A nanobody against a bacterial metallophosphoesterase

Our target is a bacterial metallophosphoesterase, or possibly one domain of it, with this sequence: MTGSVRVAAVGDLHCTKGSLGAFQTLFSRIGESADVLVLCGDLTDRGLADEARVLAKELQAVKMPKIAVLGNHDFESDAAADVVEILAHAEVTILDGTAVELSGVGFAGVKGFAGGFGERALQAWGEEPIKTFVRAAVDEALKLESALARLRTLGRVVLLHYAPVLDTVDGEPREIYPFLGSSRLEEPLNRYAASVVFHGHAHRGQPEGKTAGGVPVYNVALPLLQRLYPDRSPFRVVEIPAQSTAPAPPPVTASREPTQ

Our starting binder is a nanobody, numbered sequentially along its chain like the target: QVQLVESGGGLVQPGGSLRLSCAASGFTISDYIMGWYRQAPGKQRELVARFESGGSTNYADSVKGRFTISGDNAKNTVYLQMNSLKPEDTAVYYCNALGVVPSEVLRIQMYWGQGTQVTVSS

This is the structural model for those sequences.
Amino acid sequence: MTGSVRVAAVGDLHCTKGSLGAFQTLFSRIGESADVLVLCGDLTDRGLADEARVLAKELQAVKMPKIAVLGNHDFESDAAADVVEILAHAEVTILDGTAVELSGVGFAGVKGFAGGFGERALQAWGEEPIKTFVRAAVDEALKLESALARLRTLGRVVLLHYAPVLDTVDGEPREIYPFLGSSRLEEPLNRYAASVVFHGHAHRGQPEGKTAGGVPVYNVALPLLQRLYPDRSPFRVVEIPAQSTAPAPPPVTASREPTQ
Amino acid sequence: QVQLVESGGGLVQPGGSLRLSCAASGFTISDYIMGWYRQAPGKQRELVARFESGGSTNYADSVKGRFTISGDNAKNTVYLQMNSLKPEDTAVYYCNALGVVPSEVLRIQMYWGQGTQVTVSS
Repeated sequence: MTGSVRVAAVGDLHCTKGSLGAFQTLFSRIGESADVLVLCGDLTDRGLADEARVLAKELQAVKMPKIAVLGNHDFESDAAADVVEILAHAEVTILDGTAVELSGVGFAGVKGFAGGFGERALQAWGEEPIKTFVRAAVDEALKLESALARLRTLGRVVLLHYAPVLDTVDGEPREIYPFLGSSRLEEPLNRYAASVVFHGHAHRGQPEGKTAGGVPVYNVALPLLQRLYPDRSPFRVVEIPAQSTAPAPPPVTASREPTQ
Repeated sequence: QVQLVESGGGLVQPGGSLRLSCAASGFTISDYIMGWYRQAPGKQRELVARFESGGSTNYADSVKGRFTISGDNAKNTVYLQMNSLKPEDTAVYYCNALGVVPSEVLRIQMYWGQGTQVTVSS
């Protein structure tokens, strides 16, 4: 079994009601470059149905499969369900602790959450709002683990909005690192053999990094790519081997949980 | 024509040791993240150990202190030294290579071996 899939990735489009026409050049270049488009959150600027409708119109010209995760801005107006519904009618597959296999490549995704990195990650101590915050971070990592566990392909592409590693947020003010991601997202990536990770959110970070286990991580936030590469279209393309394996067993509760 | 060929598996008693080998051809292991994964019956394939030549290593918590991953660039071979083996270590062990090759687009390369059975039984 041979072949490959070209995956184009971009995040943080921040589509507004006034964005009609704004992405046509970007999406045209993507259509020339790739077989699958992945969108790494903050698809809309304020999470409004009208913004999702504009983005849906822009995406009509993209004739390849489209896979996305939501970002924090997509929740700003408490209408995320409408955003998902509108984009689903434009044939965008929204992942939220779920996975899809296309052309022999697996895609898993979750929005992720904040909480910080390593020893400085926020812990569930003290007041209930802190415990709730940490629980949200833990739940996103568990959803990611569940999604990865369902994939049967050897090539595994992960979509996140939040950063799983410090490497790709380096350059941001250190004071906001805890709000840009969480190293809790990193553990499933190593354990379940992710091939590549795309995320957004960190607009002043770095475009490339890796997990402790060596998984390549790409920050594909549109504002970052526009600033760093002003003479080219602001998306990243990677080519992933299209290979399948024997069927994986169903996910079980015996998966790794004690360290969270 | 990339190949990863595992060897060194077998039956061993609890407390024993085995050394797995993964001979690579078609690429240079120092350019890749090399690793070992395992899959027990009815379970998902999971990380055992990974390393980057000249870089960091990563071990599953369940094997830290007992297993050591290493590479021999001259032989283009990666090893997994497994000590103090337990029945829970029984699985098929797979060698893995992950790399990013610059070209007109970035190419993710990921290769797996066919696996070698390790059985720890009294």

Every structure and every change in binding we discuss is a prediction, and none comes from a measurement.

We begin with L98Y, in the binder's CDR3, and it brings a large predicted loss against the starting design. The leucine only grazes the target, near A194, S195 and the stretch from G214 to P216. With tyrosine, the binder has no reliable placement, so we cannot say what the ring touches. Light contact need not mean spare room, and the larger side chain may simply not fit. We keep the starting design.

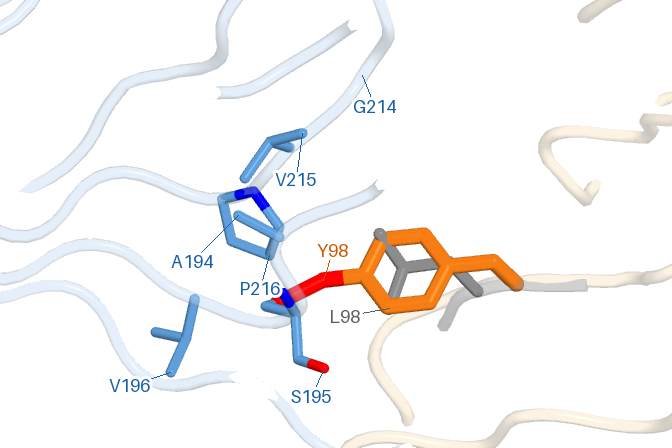
L98Y near target A194, S195, V196, G214, V215 and P216, with the old side chain in gray, the new one in orange and target residues in blue. These views use one predicted model apiece and draw its polar contacts as dashes; the text goes by what most predictions agree on, which may be fewer bonds.

Further along CDR3 we have I108T, which scores far below the starting design. The isoleucine nestles against target V196, V238 and I240, while its backbone hydrogen bonds to the backbone of E239. Threonine keeps the branch at the beta carbon, but it is shorter and brings a hydroxyl to a greasy patch. That is a plausible cost, although the modelled complex is too uncertain to show it.

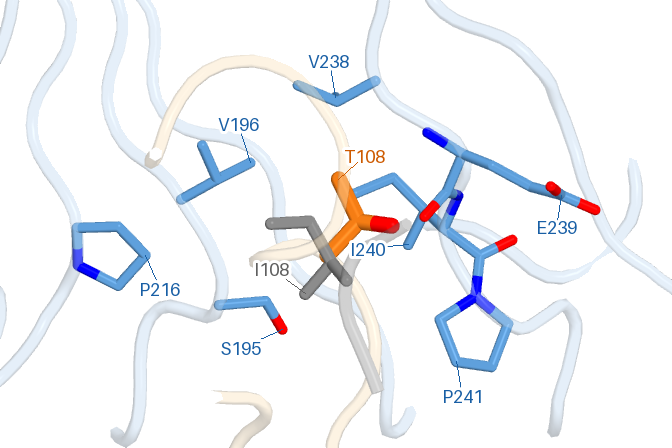
I108T laid onto the earlier pose, with target S195, V196, P216 and V238 through P241.

At the same position, I108L also leaves predicted affinity far lower than at the start, with no dependable binding arrangement. Leucine matches isoleucine in size and is similarly hydrophobic, but it branches one carbon further out. Taken with threonine, this suggests that the surface of V196, V238 and I240 needs both the oiliness and the shape of isoleucine.

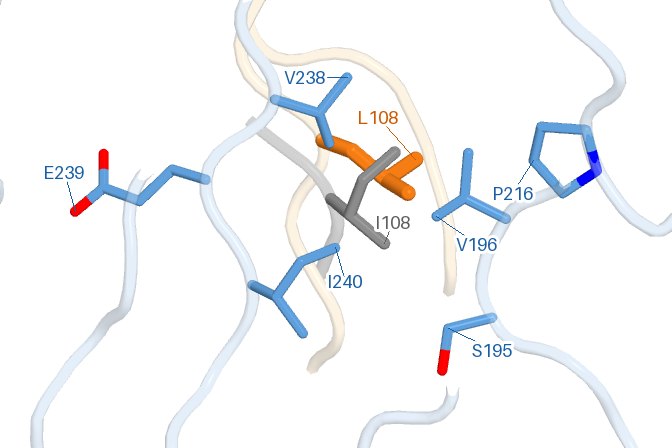
I108L beside target S195, V196, P216, V238, E239 and I240.

Next door, R107G is predicted to destabilize the complex severely. The binder's arginine lies against target E239, and despite their opposite charges, the modelled contact is packing rather than a salt bridge. Glycine removes that side chain and loosens the backbone between L106 and I108, which both hydrogen bond to E239. Either effect could explain why the binder no longer settles convincingly. We stay with the starting design.

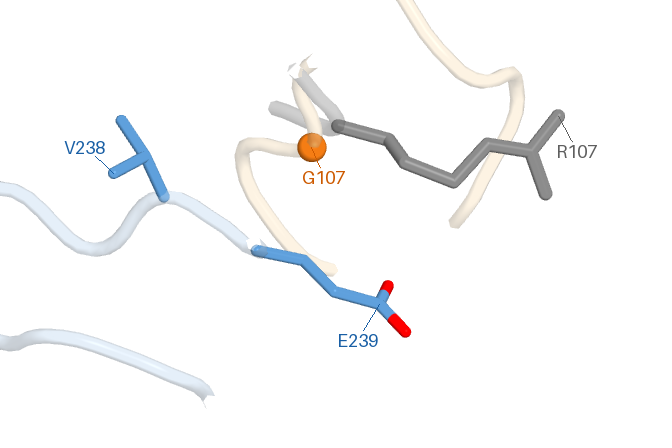
R107G laid onto the earlier pose, with target V238 and E239.

One step back along the loop, L106G gives a large predicted loss. The leucine rests against target Y218, R236 and V238, and pairs its backbone with that of E239. Glycine could in principle make the same backbone bond, but it offers no side chain to bury and is much more flexible. No trustworthy complex emerges, and we might infer that pairing with this target strand needs side-chain support.

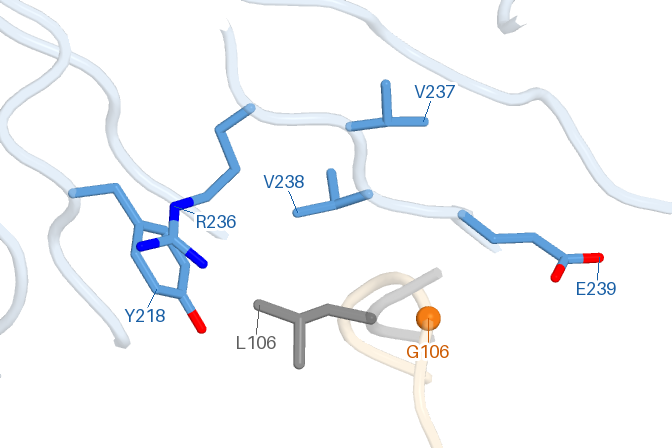
L106G laid onto the earlier pose, with target Y218 and R236 through E239.

Now to CDR2, where R50Q scores far below the starting design. The arginine lies along target G213 and hydrogen bonds to its backbone. A glycine in a loop leaves its backbone accessible, which suits a long hydrogen bond donor. Glutamine can donate too, but it is shorter and uncharged and may fail to reach. Its placement is too doubtful for us to check.

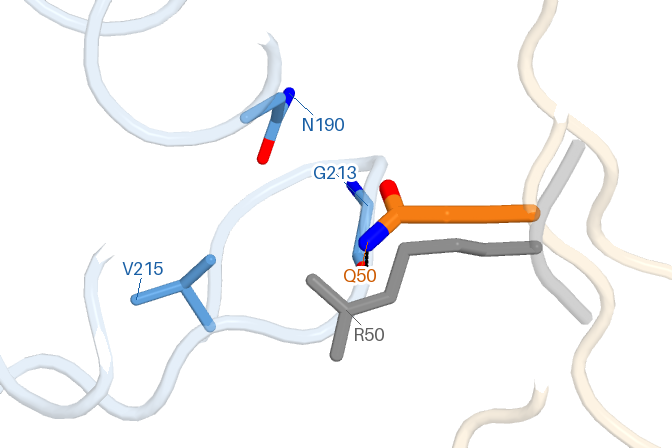
R50Q beside target N190, G213 and V215.

Also in CDR2, we try E52F, and predicted affinity is much lower than for the starting design. The glutamate forms a salt bridge with target K210. Phenylalanine cannot pair with that charge, and it adds a bulky ring. The prediction offers no clear binding mode, so the lost bridge is a likely explanation, though the bulk may count as well.

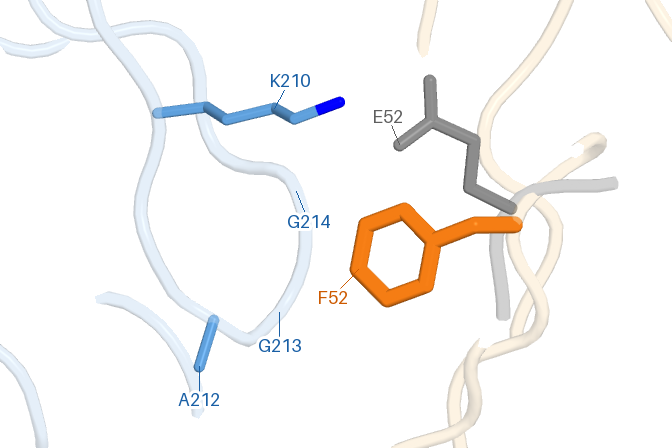
E52F laid onto the earlier pose, with target K210, A212, G213 and G214.

Back in CDR3, I108H is another large predicted loss, again without a credible position for the binder. Histidine puts a flat, polar ring where isoleucine meets target V196, V238 and I240. We have now seen a smaller polar residue, an isomer and a ring here, and all are consistent with a hydrophobic site that is particular about shape. I108 stays.

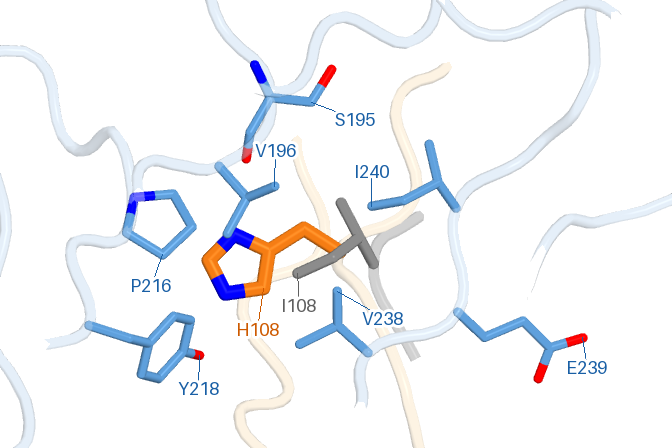
I108H laid onto the earlier pose, with target S195, V196, P216, Y218, V238, E239 and I240.

With V105I, also in CDR3, predicted affinity is essentially unchanged from the start. Valine touches target V237, and isoleucine keeps that contact while reaching V238 as well. The position evidently has room for a slightly larger branched side chain, but an added contact does not automatically pay off. The starting design remains the best design so far.

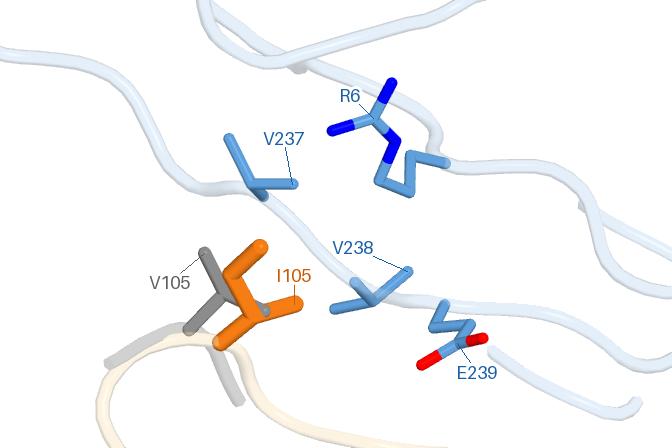
V105I beside target R6, V237, V238 and E239.

Toward the end of CDR3, M110L delivers a large predicted gain over the starting design. Methionine sits against target S195, whereas leucine meets L154, a hydrophobic partner that the binder's W112 also touches. The whole binder shifts as well. Its framework residue E46 gains a salt bridge with target R191, and its I108 gives up V196 and picks up P241.

The mutation earns the credit, but we cannot divide the benefit between the local contact and the new seating. A reasonable reading is that a compact, nonpolar side chain suits L154 and lets the rest of the interface settle. We carry M110L forward as the best design so far.

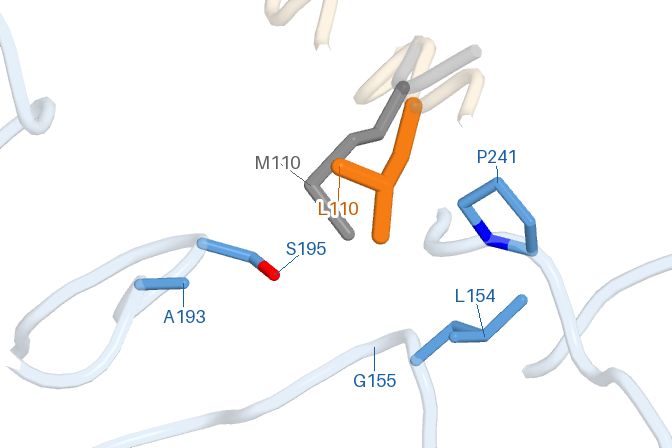
M110L beside target L154, G155, A193, S195 and P241.

From that design we make L110E, which is predicted to destabilize the complex strongly and leaves the binder's position unresolved. Glutamate puts a negative charge where leucine lies against target L154, and shielding a charge from water without a partner is costly. Methionine, leucine and glutamate together suggest that this position should be nonpolar, with leucine the better fit. We keep L110.

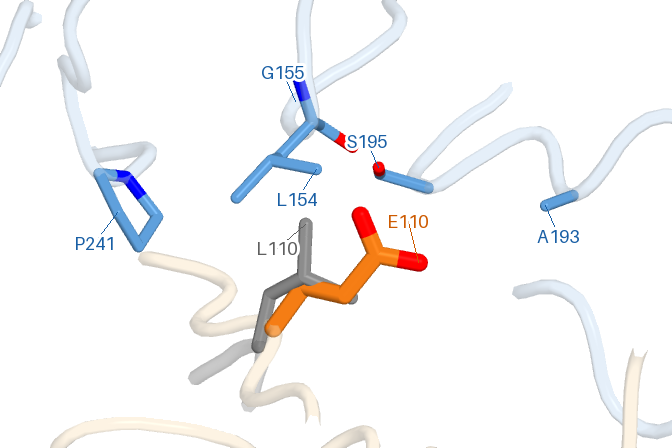
L110E laid onto the earlier pose, with target L154, G155, A193, S195 and P241.

Returning to CDR2, we add N58Y, and it scores clearly above M110L alone. The asparagine touches only target G213. Tyrosine keeps that contact, extends across A212 and N190, and hydrogen bonds to E187 and N190. It thus spans a target loop and a neighbouring helix, probably helped by having a broad ring for packing and a hydroxyl for polar partners. M110L/N58Y becomes the best design so far.

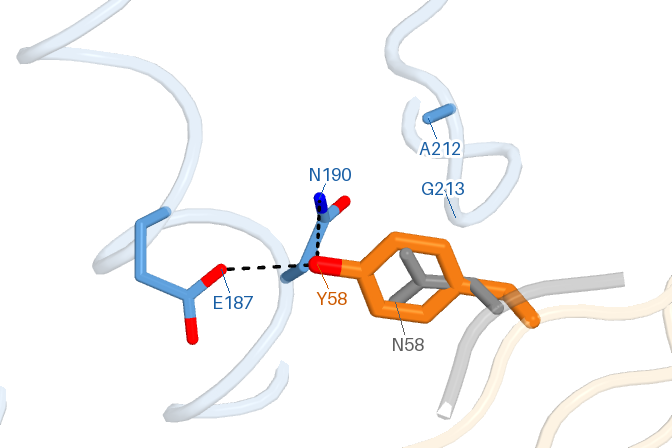
N58Y beside target E187, N190, A212 and G213.

On this background, V100T in CDR3 produces a large predicted loss. Valine leans against target P216, while threonine holds no consistent contact with the target. The binder shifts, its Y58 loses the hydrogen bond to N190, and its framework V92 parts from target P249. Threonine is nearly the same shape as valine, so the likely trouble is a hydroxyl replacing a methyl next to the nonpolar proline ring. We keep V100.

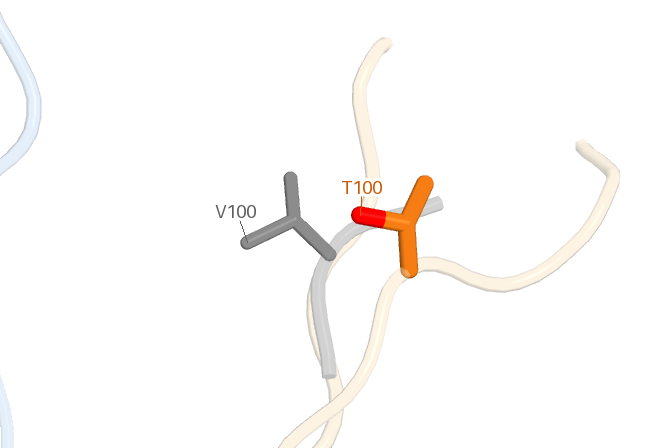
V100T with the old binder laid onto the new pose, where no target residue is close enough to be drawn.

With L106N in CDR3, predicted affinity is plainly lower than for M110L/N58Y. In that design, leucine contacts target Y218, R236 and V238, and its backbone bonds to both V237 and E239. Asparagine keeps the E239 backbone bond and makes a hydrogen bond to Y218, but loses the packing and the bond to V237. Elsewhere, binder Y37 gains a hydrogen bond to the backbone of target N190. The new polar contacts apparently do not make up the difference. Like glycine, asparagine points to a need for hydrophobic bulk here, and we keep L106.

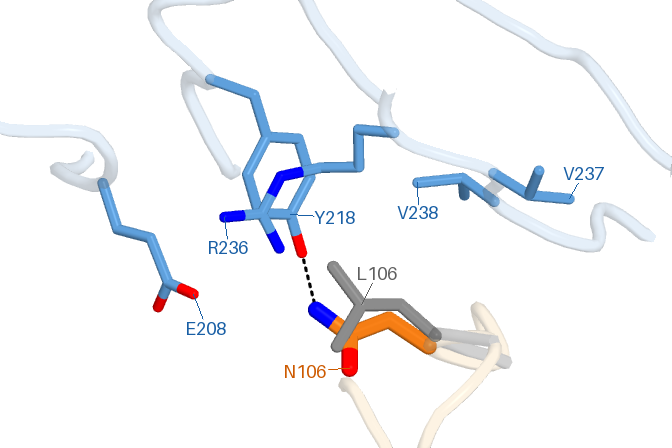
L106N beside target E208, Y218, R236, V237 and V238.

Our best design overall is M110L/N58Y, which scores far above the start and has a confidently predicted interface. Here is its sequence: QVQLVESGGGLVQPGGSLRLSCAASGFTISDYIMGWYRQAPGKQRELVARFESGGSTYYADSVKGRFTISGDNAKNTVYLQMNSLKPEDTAVYYCNALGVVPSEVLRIQLYWGQGTQVTVSS

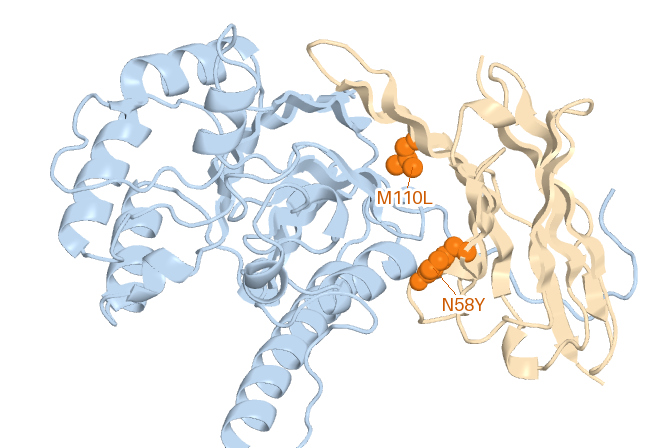
The whole final complex, with the target in pale blue, the binder in pale orange and the side chains changed by M110L/N58Y as orange spheres.

So what does this target want from a binder? The predictions favor a CDR3 that pairs its backbone with the target strand at V237 and E239, supported by well-fitted hydrophobic side chains. That means leucine at binder position 106 against Y218, R236 and V238, and isoleucine at 108 against V238, I240 and P241, with arginine kept between them. They also favor valine at 100 against P216 and leucine at 110 against L154, while 105 accepts valine or isoleucine.

In CDR2, the predictions favor more polar chemistry: binder R50 reaching the backbone of G213, E52 pairing with K210, and Y58 bonding to E187 and N190. The framework contributes too, including E46 and L47 at target R191 and W112 at L154, although no mutation here tests those positions.

What the predictions disfavor is polarity at binder positions 100, 106, 108 and 110, glycine at 106 or 107, a bulky tyrosine at 98, and loss of the charged side chains at 50 and 52. At 108, they argue against even the small step from isoleucine to leucine.